Minibinder mutations against a Phytophthora parasitica chromo domain-containing protein

The target was a chromo domain-containing protein from Phytophthora parasitica.

Target sequence, possibly a single domain of the protein: MLLGVDGIADFRYNQALSRWELLVNWTGLQPIEASWDPLTGLMAQVPDKVRSYAQTVDNEDFVSAVGQP

Starting binder: SREEVERIYQEVVRIVREAELTESNLPEVKREIRALLEERLKSREMARAFLVLAERRFEEEFPPTPETDEIRQMIKSLARMILARQ

Folding the sequences together gives this model.
């Protein structure tokens, strides 16, 4: 059983692990309990939310990483 | 209590530090930490506090490598799973 994703608050590139990450607000938790999680995992769990968030982002590399459906 | 959560977190840190993680010993270390957290994180309040510690402090203790990242992702996921059950 997994906590739901309430929303996506931010994005970043993790240089040390060479991956995109998203700041996730978890259902039932407060914003101070948000966490940075790998893009690939969130695309697996909530692809429509990630794609919708990407439509609001003005960063070509990030948008390309989210990619096509 | 916060003191108990801190002790649990420090035990995780100790296990990782003493194991000197490699690709070959990673599954055994993960099993040990999983068992510890499943036994000791008994309440929603404890799991929430642990999640914050894992998110904020683990990278300060250990440089990000594929092995330490697997541990970091696992302990965060376990805490969230415990929260989802409570």
């Amino acid at each position: 059983m997994l906590l739901g994703v309430d929303g996506i608050a931010d994005f970043r590139y993790n240089q040390a692990l060479s991956r995109w990450e998203l700041l996730v607000n978890w259902t039932g938790l407060q914003p101070i309990e948000a966490s940075w999680d790998p893009l690939t995992g969130l695309m697996a769990q909530v692809p429509d939310k990630v794609r919708s968030y990407a439509q609001t982002v003005d960063n070509e590399d990030f948008v390309s990483a989210v990619g096509q459906p | 209590s916060r003191e108990e959560v801190e002790r649990i977190y420090q035990e995780v840190v100790r296990i990782v530090r003493e194991a000197e993680l490699t690709e070959s010993n990673l599954p055994e270390v993960k099993r040990e930490i999983r068992a510890l957290l499943e036994e000791r994180l008994k309440s929603r309040e404890m799991a929430r506090a642990f999640l914050v510690l894992a998110e904020r402090r683990f990278e300060e203790e250990f440089p990000p490598t594929p092995e330490t990242d697997e541990i970091r992702q696992m302990i965060k996921s376990l805490a969230r799973m415990i929260l989802a059950r409570q």

All structures and outcomes described here are a model's predictions, plausible but unchecked by experiment.

Step 1 tried R72L and Q73R against the target: probable large impairment. In the starting design, binder R72 sat on helix 4 near the like charges of target R12 and R19, and binder Q73 rested against target P38. The variant could not be placed reliably on the target. Leucine should have eased the repulsion, but the new arginine next door may have restored it while disturbing the P38 contact. The starting design remained the baseline.

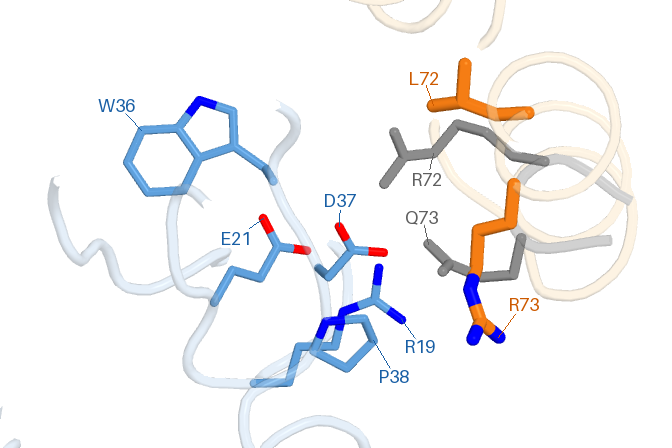
Binder Q73R and R72L near target R19, W36 and P38, with old side chains gray, new ones orange and target residues blue. The close-ups each come from a single predicted structure, whose polar contacts are dashed; a bond that most other predictions lack is treated as absent in the text.

In step 2, the simulated R48Q and R80D variant bound far less favorably than the baseline. Binder R48, on helix 3, had lain against target L29 and formed a salt bridge with E33. Binder R80, on helix 4, had covered target L3 and W26 and paired with D37. No dependable binding mode remained, plausibly because both salt bridges were removed and an aspartate was put opposite an acid.

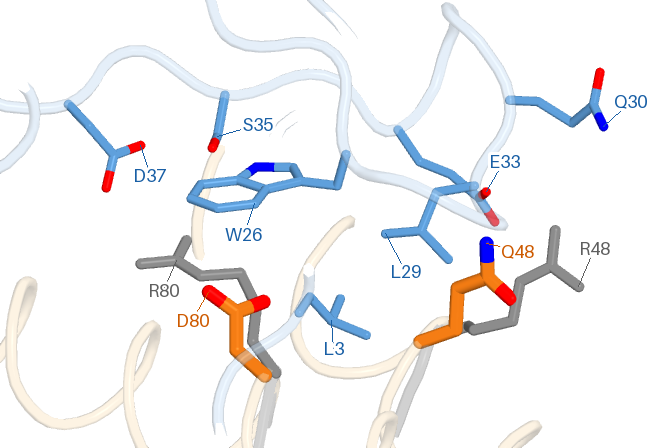
Binder R80D and R48Q, overlaid on the earlier design's pose, with target L3, W26, L29, E33 and D37.

For step 3, the model suggested that A35E with L83R severely hindered recognition of the target. Binder A35, on helix 2, had made no lasting contact, whereas L83, on helix 4, had nestled against target L3 and L29. The variant's placement was uncertain. A charge pressed against two leucines seemed the likelier cause, although an effect of A35E on the binder's fold was not excluded.

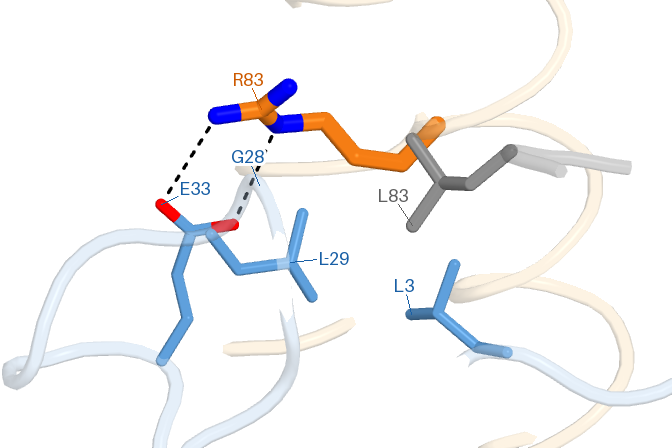
Binder L83R beside target L3, G28, L29 and E33.

When R56L and Q73L were applied in step 4, predicted binding went down sharply. Binder R56, on helix 3, had leaned on target I32 and hydrogen bonded to its backbone, while binder Q73 had met target P38. The model found no convincing complex. A leucine side chain cannot make that hydrogen bond, which may have been part of the cost.

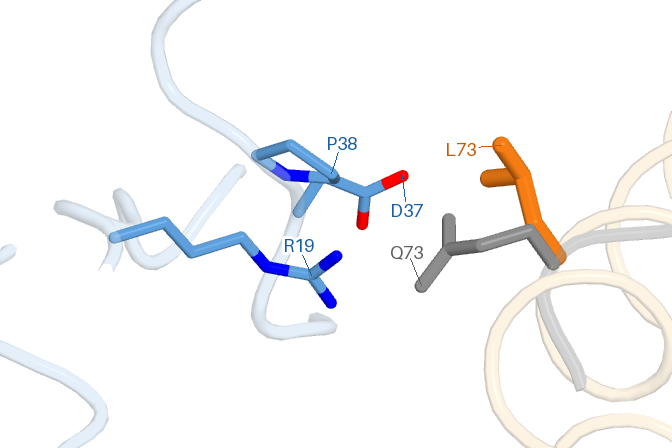
Binder Q73L, overlaid on the earlier design's pose, with target R19, D37 and P38.

Step 5 paired L51F with R80V: probable severe impairment. Binder L51, on helix 3, had only grazed target L29, and the variant's own contacts were too uncertain to read. Valine lacks both the reach and the charge that binder R80 had brought to target L3, W26 and D37. That loss was a reasonable explanation, though the bulky phenylalanine could also have crowded the interface.

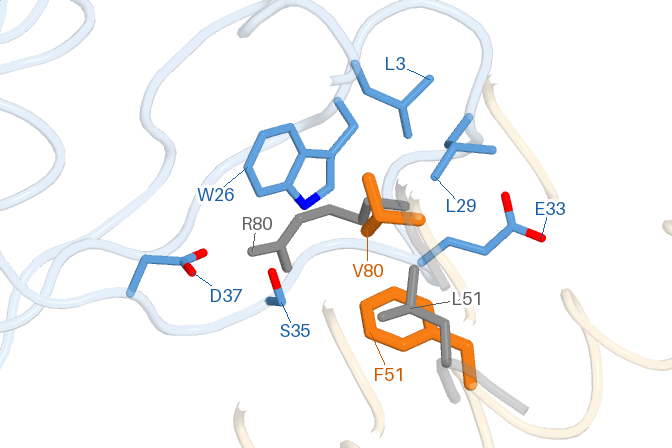
Binder R80V and L51F with target L3, W26, L29 and D37.

In the step 6 simulations, the R48L and Q73H variant bound much less favorably than the baseline. It adopted no well-defined position. Leucine might have suited target L29, but it could not replace the salt bridge from binder R48 to target E33. The histidine ring may also have fitted less well than glutamine against target P38.

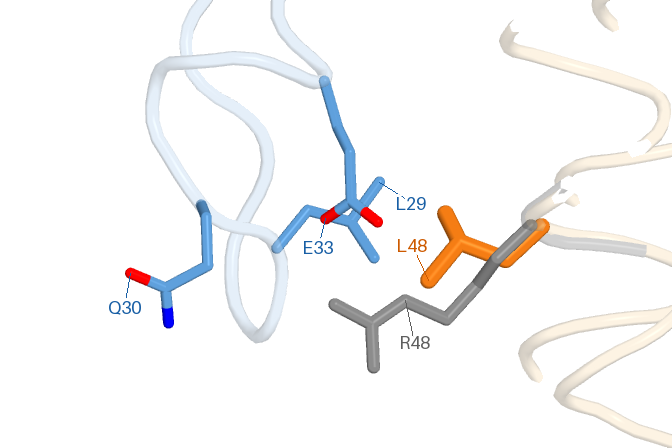
Binder R48L, overlaid on the earlier design's pose, with target L29, Q30 and E33.

The model suggested that P64A and Q73T, in step 7, greatly hindered recognition. Binder P64, in a loop, had sat against target A16 and L17, and binder Q73 against target P38. With both replaced, the complex was no longer predicted with confidence. The smaller side chains may have fallen short of their partners, and removing proline may have loosened the loop.

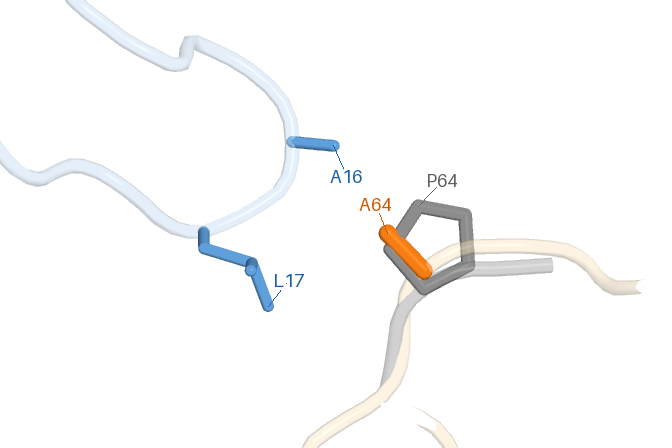
Binder P64A next to target A16 and L17.

With Q73L and L83I applied in step 8, expected binding fell steeply. The mutations altered the binder residues facing target P38 and the target leucines L3 and L29, respectively, and left no trustworthy arrangement to inspect. Exchanging a polar amide for leucine was the larger chemical change, but this step alone could not separate the two.

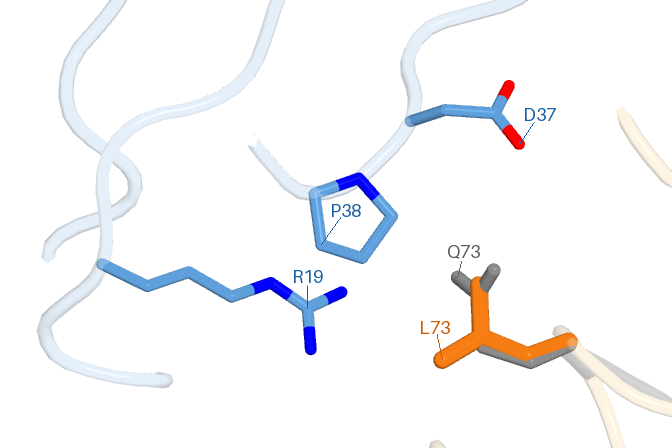
Binder Q73L, superimposed on the earlier design's pose, near target R19, D37 and P38.

Step 9 combined M81E and L83I: probable improvement. Binder I83 lay against target L3 and L29, as leucine had. On the same helix, binder M81 had brushed target M1 and L2, and E81 brushed only M1. These contacts did not explain the gain, although isoleucine's shape may have suited the hydrophobic patch. Since L83I was tolerated here, Q73L became the likelier culprit in step 8. Both M81E and L83I were carried into the new baseline.

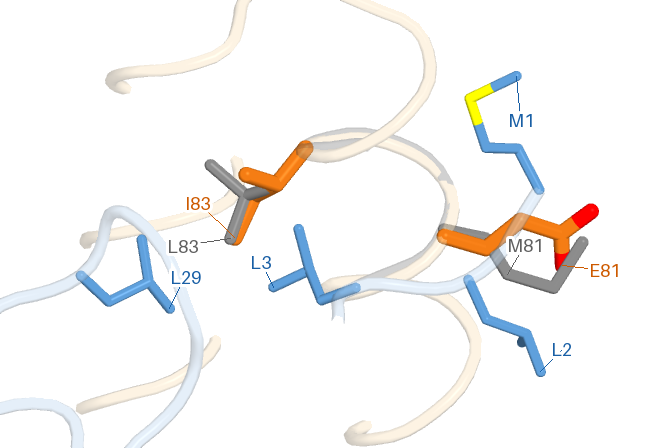
Binder L83I and M81E with target M1, L2, L3 and L29.

In simulations for step 10, the R56M and E81D variant bound far less favorably than this baseline. Binder R56 had rested on target I32, whereas M56 made no persistent contact. Binder D81 skimmed target L2 as well as M1, and binder A84 lost a contact with target L2. Because position 81 was peripheral either way, the release of target I32 seemed the better explanation. Neither mutation was kept.

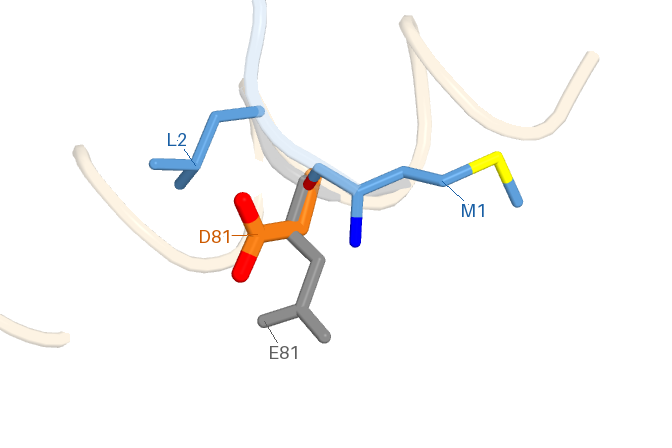
Binder E81D beside target M1 and L2.

For step 11, the model suggested that R72K with E81M enhanced recognition of the target. Binder R72 had been close to the positive target residues R12 and R19, while K72 had no regular partner. Lysine is also positive, but its shorter side chain may have kept the charge farther away. The restored M81 again brushed target M1 and L2, and could have shared the credit. Elsewhere, binder R56 traded its packing against target I32 for a hydrogen bond to that residue's backbone, and binder A84 lost target L2. This variant became the baseline, differing from the start only by R72K and L83I.

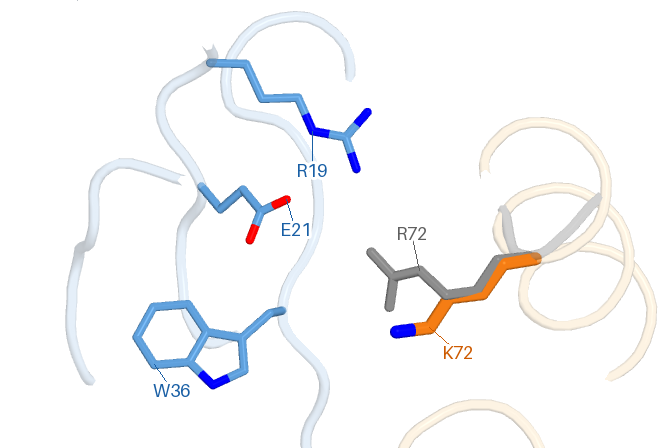
Binder R72K near target R19, E21 and W36.

Step 12 introduced L51V and P64Y: probable impairment. Binder L51 had lightly touched target L29 and E33, and the shorter valine no longer held either contact. Binder R48 also stopped lying against target E33. Y64 met target A16 and L17 just as proline had, so the visible losses pointed to helix 3, though a more flexible loop could have contributed. The baseline was unchanged.

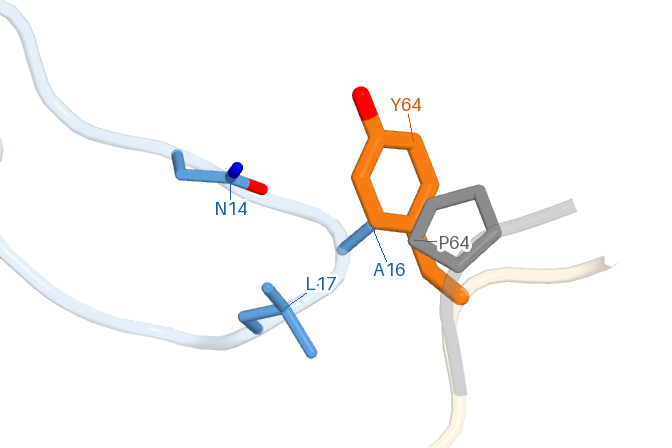
Binder P64Y with target N14, A16 and L17.

In step 13, the modelled R56F and D69Q variant bound much less favorably than the baseline. Binder F56 only grazed target I32 and could not bond to its backbone. On helix 4, binder Q69 kept the aspartate's contact with target L17, but the salt bridge to target R19 became a hydrogen bond from a neutral side chain. Packing was also lost between binder R48 and V52 and target E33, and between binder P64 and target A16. Weakening two polar anchors may have loosened the surfaces around them.

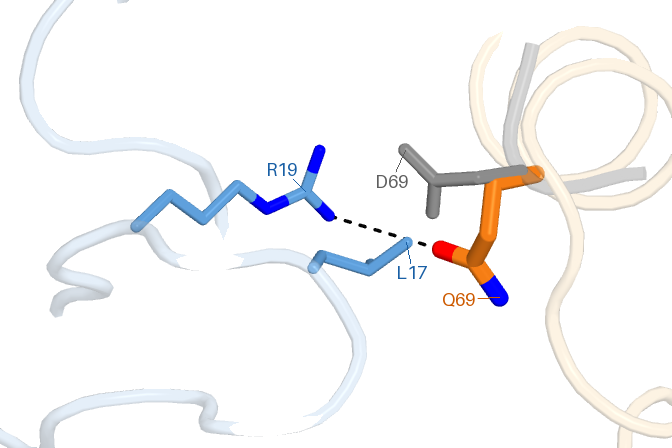
Binder D69Q beside target L17 and R19.

The model suggested that P64L and K76R, in step 14, strongly hindered recognition. Binder L64 still met target A16 and L17. Binder R76, on helix 4, reproduced the lysine's hydrogen bond to the backbone of target W36 and its salt bridge with D37, and binder A84 even gained a contact with target L2. The contacts did not account for the drop.

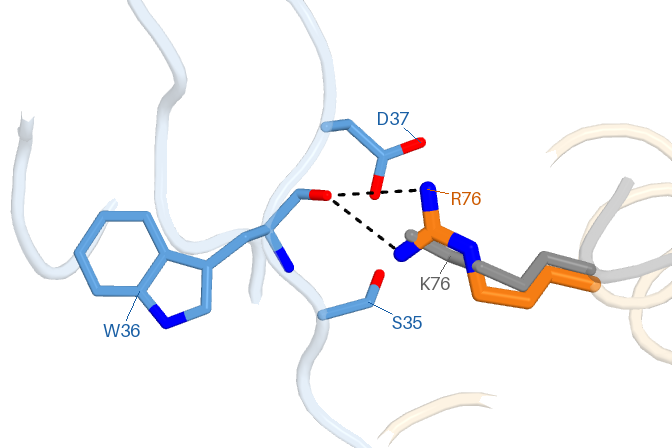
Binder K76R with target S35, W36 and D37.

When D69E and R80K were applied in step 15, computed binding went down steeply. Both mutations preserved charge, yet the variant could not be positioned with any certainty. The salt bridges from binder D69 to target R19 and from binder R80 to target D37 may have depended on exact side-chain length. Lysine also lacks the flat guanidinium group that may have helped arginine lie against target L3 and W26.

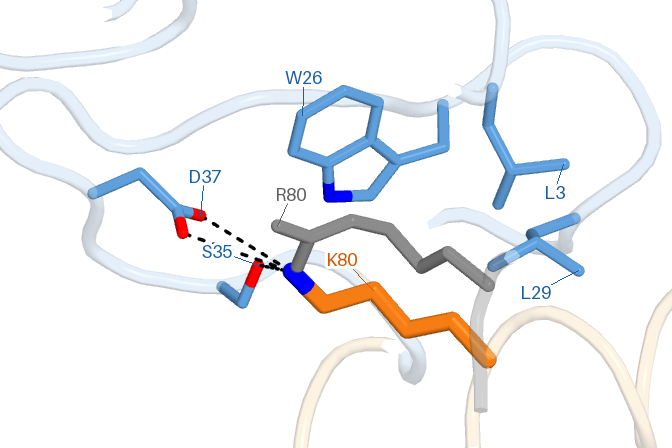
Binder R80K among target L3, W26, L29, S35 and D37.

Step 16 tested R48Q and I83A: probable large impairment. Binder R48 had contacted target L29 and paired with E33, and binder I83 had covered target L3 and L29. No reliable complex emerged. Shortening both side chains presumably left target L29 poorly covered, on top of removing the salt bridge.

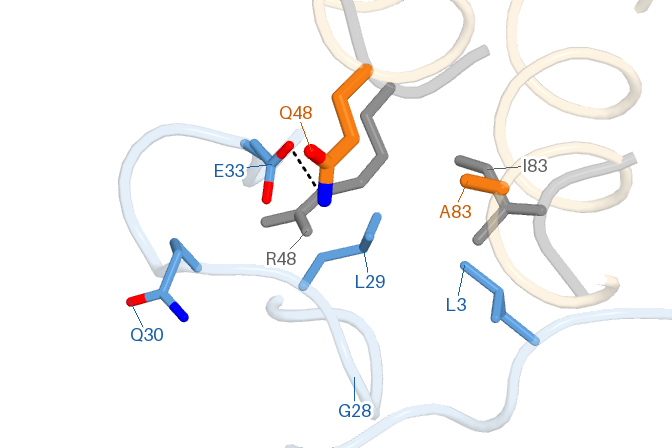
Binder R48Q and I83A with target L3, L29 and E33.

In the step 17 simulations, the E55D and R80F variant bound far less favorably than the baseline. On helix 3, binder D55 retained the glutamate's contact with target S35 and its hydrogen bond to the W36 backbone. Binder F80 still covered target L3 and W26 but could not pair with D37, suggesting that hydrophobic contact alone was not enough there. The wider interface shifted too. Binder R56 gained a hydrogen bond to the backbone of target A34 and binder E59 a salt bridge to target R12, but binder K72 came near that same positive charge. Binder R44 lost its hydrogen bond to the backbone of target G28, and binder Q73 and A84 parted from target P38 and M1, respectively.

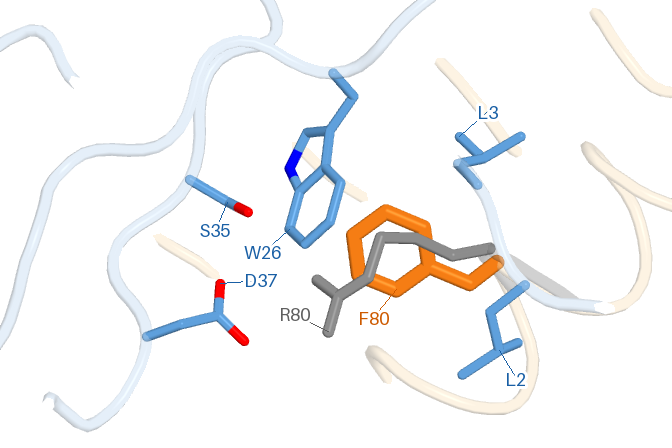
Binder R80F with target L2, L3, W26, S35 and D37.

For step 18, the model suggested that R48V with E55K greatly hindered recognition. Binder V48 made only glancing contact with target L29 and E33, without the salt bridge. Binder K55 stayed against target S35 but bonded to the backbone of I32 and A34 instead of W36, consistent with a donor replacing an acceptor. Binder V52, R56 and P64 lost their contacts with target E33, I32 and A16, respectively. The new hydrogen bonds apparently did not make up for these losses.

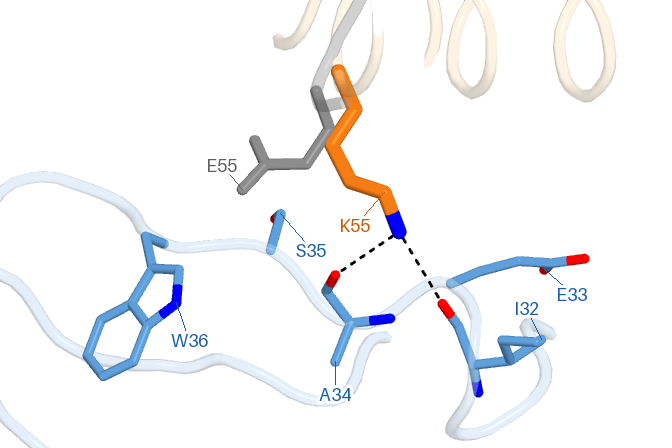
Binder E55K alongside target I32, A34, S35 and W36.

The best design overall came from step 11. It carried R72K and L83I and was predicted to bind far better than the starting design.

Final binder: SREEVERIYQEVVRIVREAELTESNLPEVKREIRALLEERLKSREMARAFLVLAERRFEEEFPPTPETDEIKQMIKSLARMIIARQ

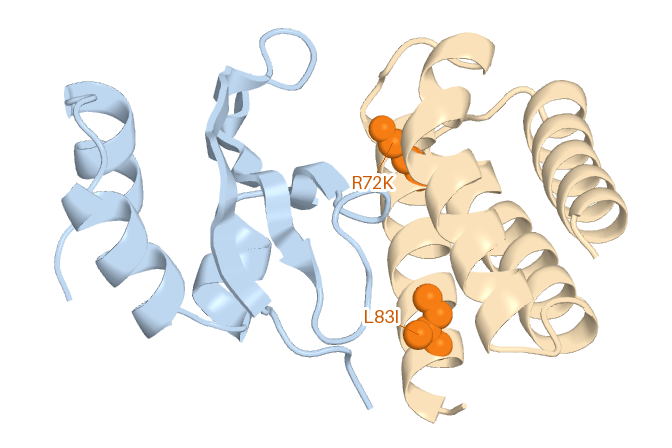
The whole final complex, with the target pale blue, the binder pale orange and the side chains changed by R72K and L83I as orange spheres.

The predictions favored a binder that met this target with helices 3 and 4 and matched its charges. The preferred arrangement had binder R48 opposite target E33, binder D69 opposite target R19, and binder K76 and R80 opposite target D37. The two arginines also supplied packing, R48 against target L29 and R80 against target L3 and W26. Polar side chains held the target's backbone, with binder R44 at G28, R56 at I32, and E55 and K76 at W36. A branched hydrophobic residue at binder position 83 suited target L3 and L29. Binder V52, P64, Q73 and A84 completed the surface against target E33, the A16 and L17 pair, P38, and the M1 and L3 pair, respectively.

The predictions disfavored variants that removed the arginine at binder position 48, 56 or 80, replaced Q73 or P64, or put a charged or very small residue at 83. They leaned toward lysine over arginine at 72, near the target's own arginines. Even variants with charge-preserving swaps at binder positions 55, 69, 76 and 80 fared poorly, so length and shape appeared to matter along with charge. Because every step changed two residues, these preferences for individual positions remained inferences.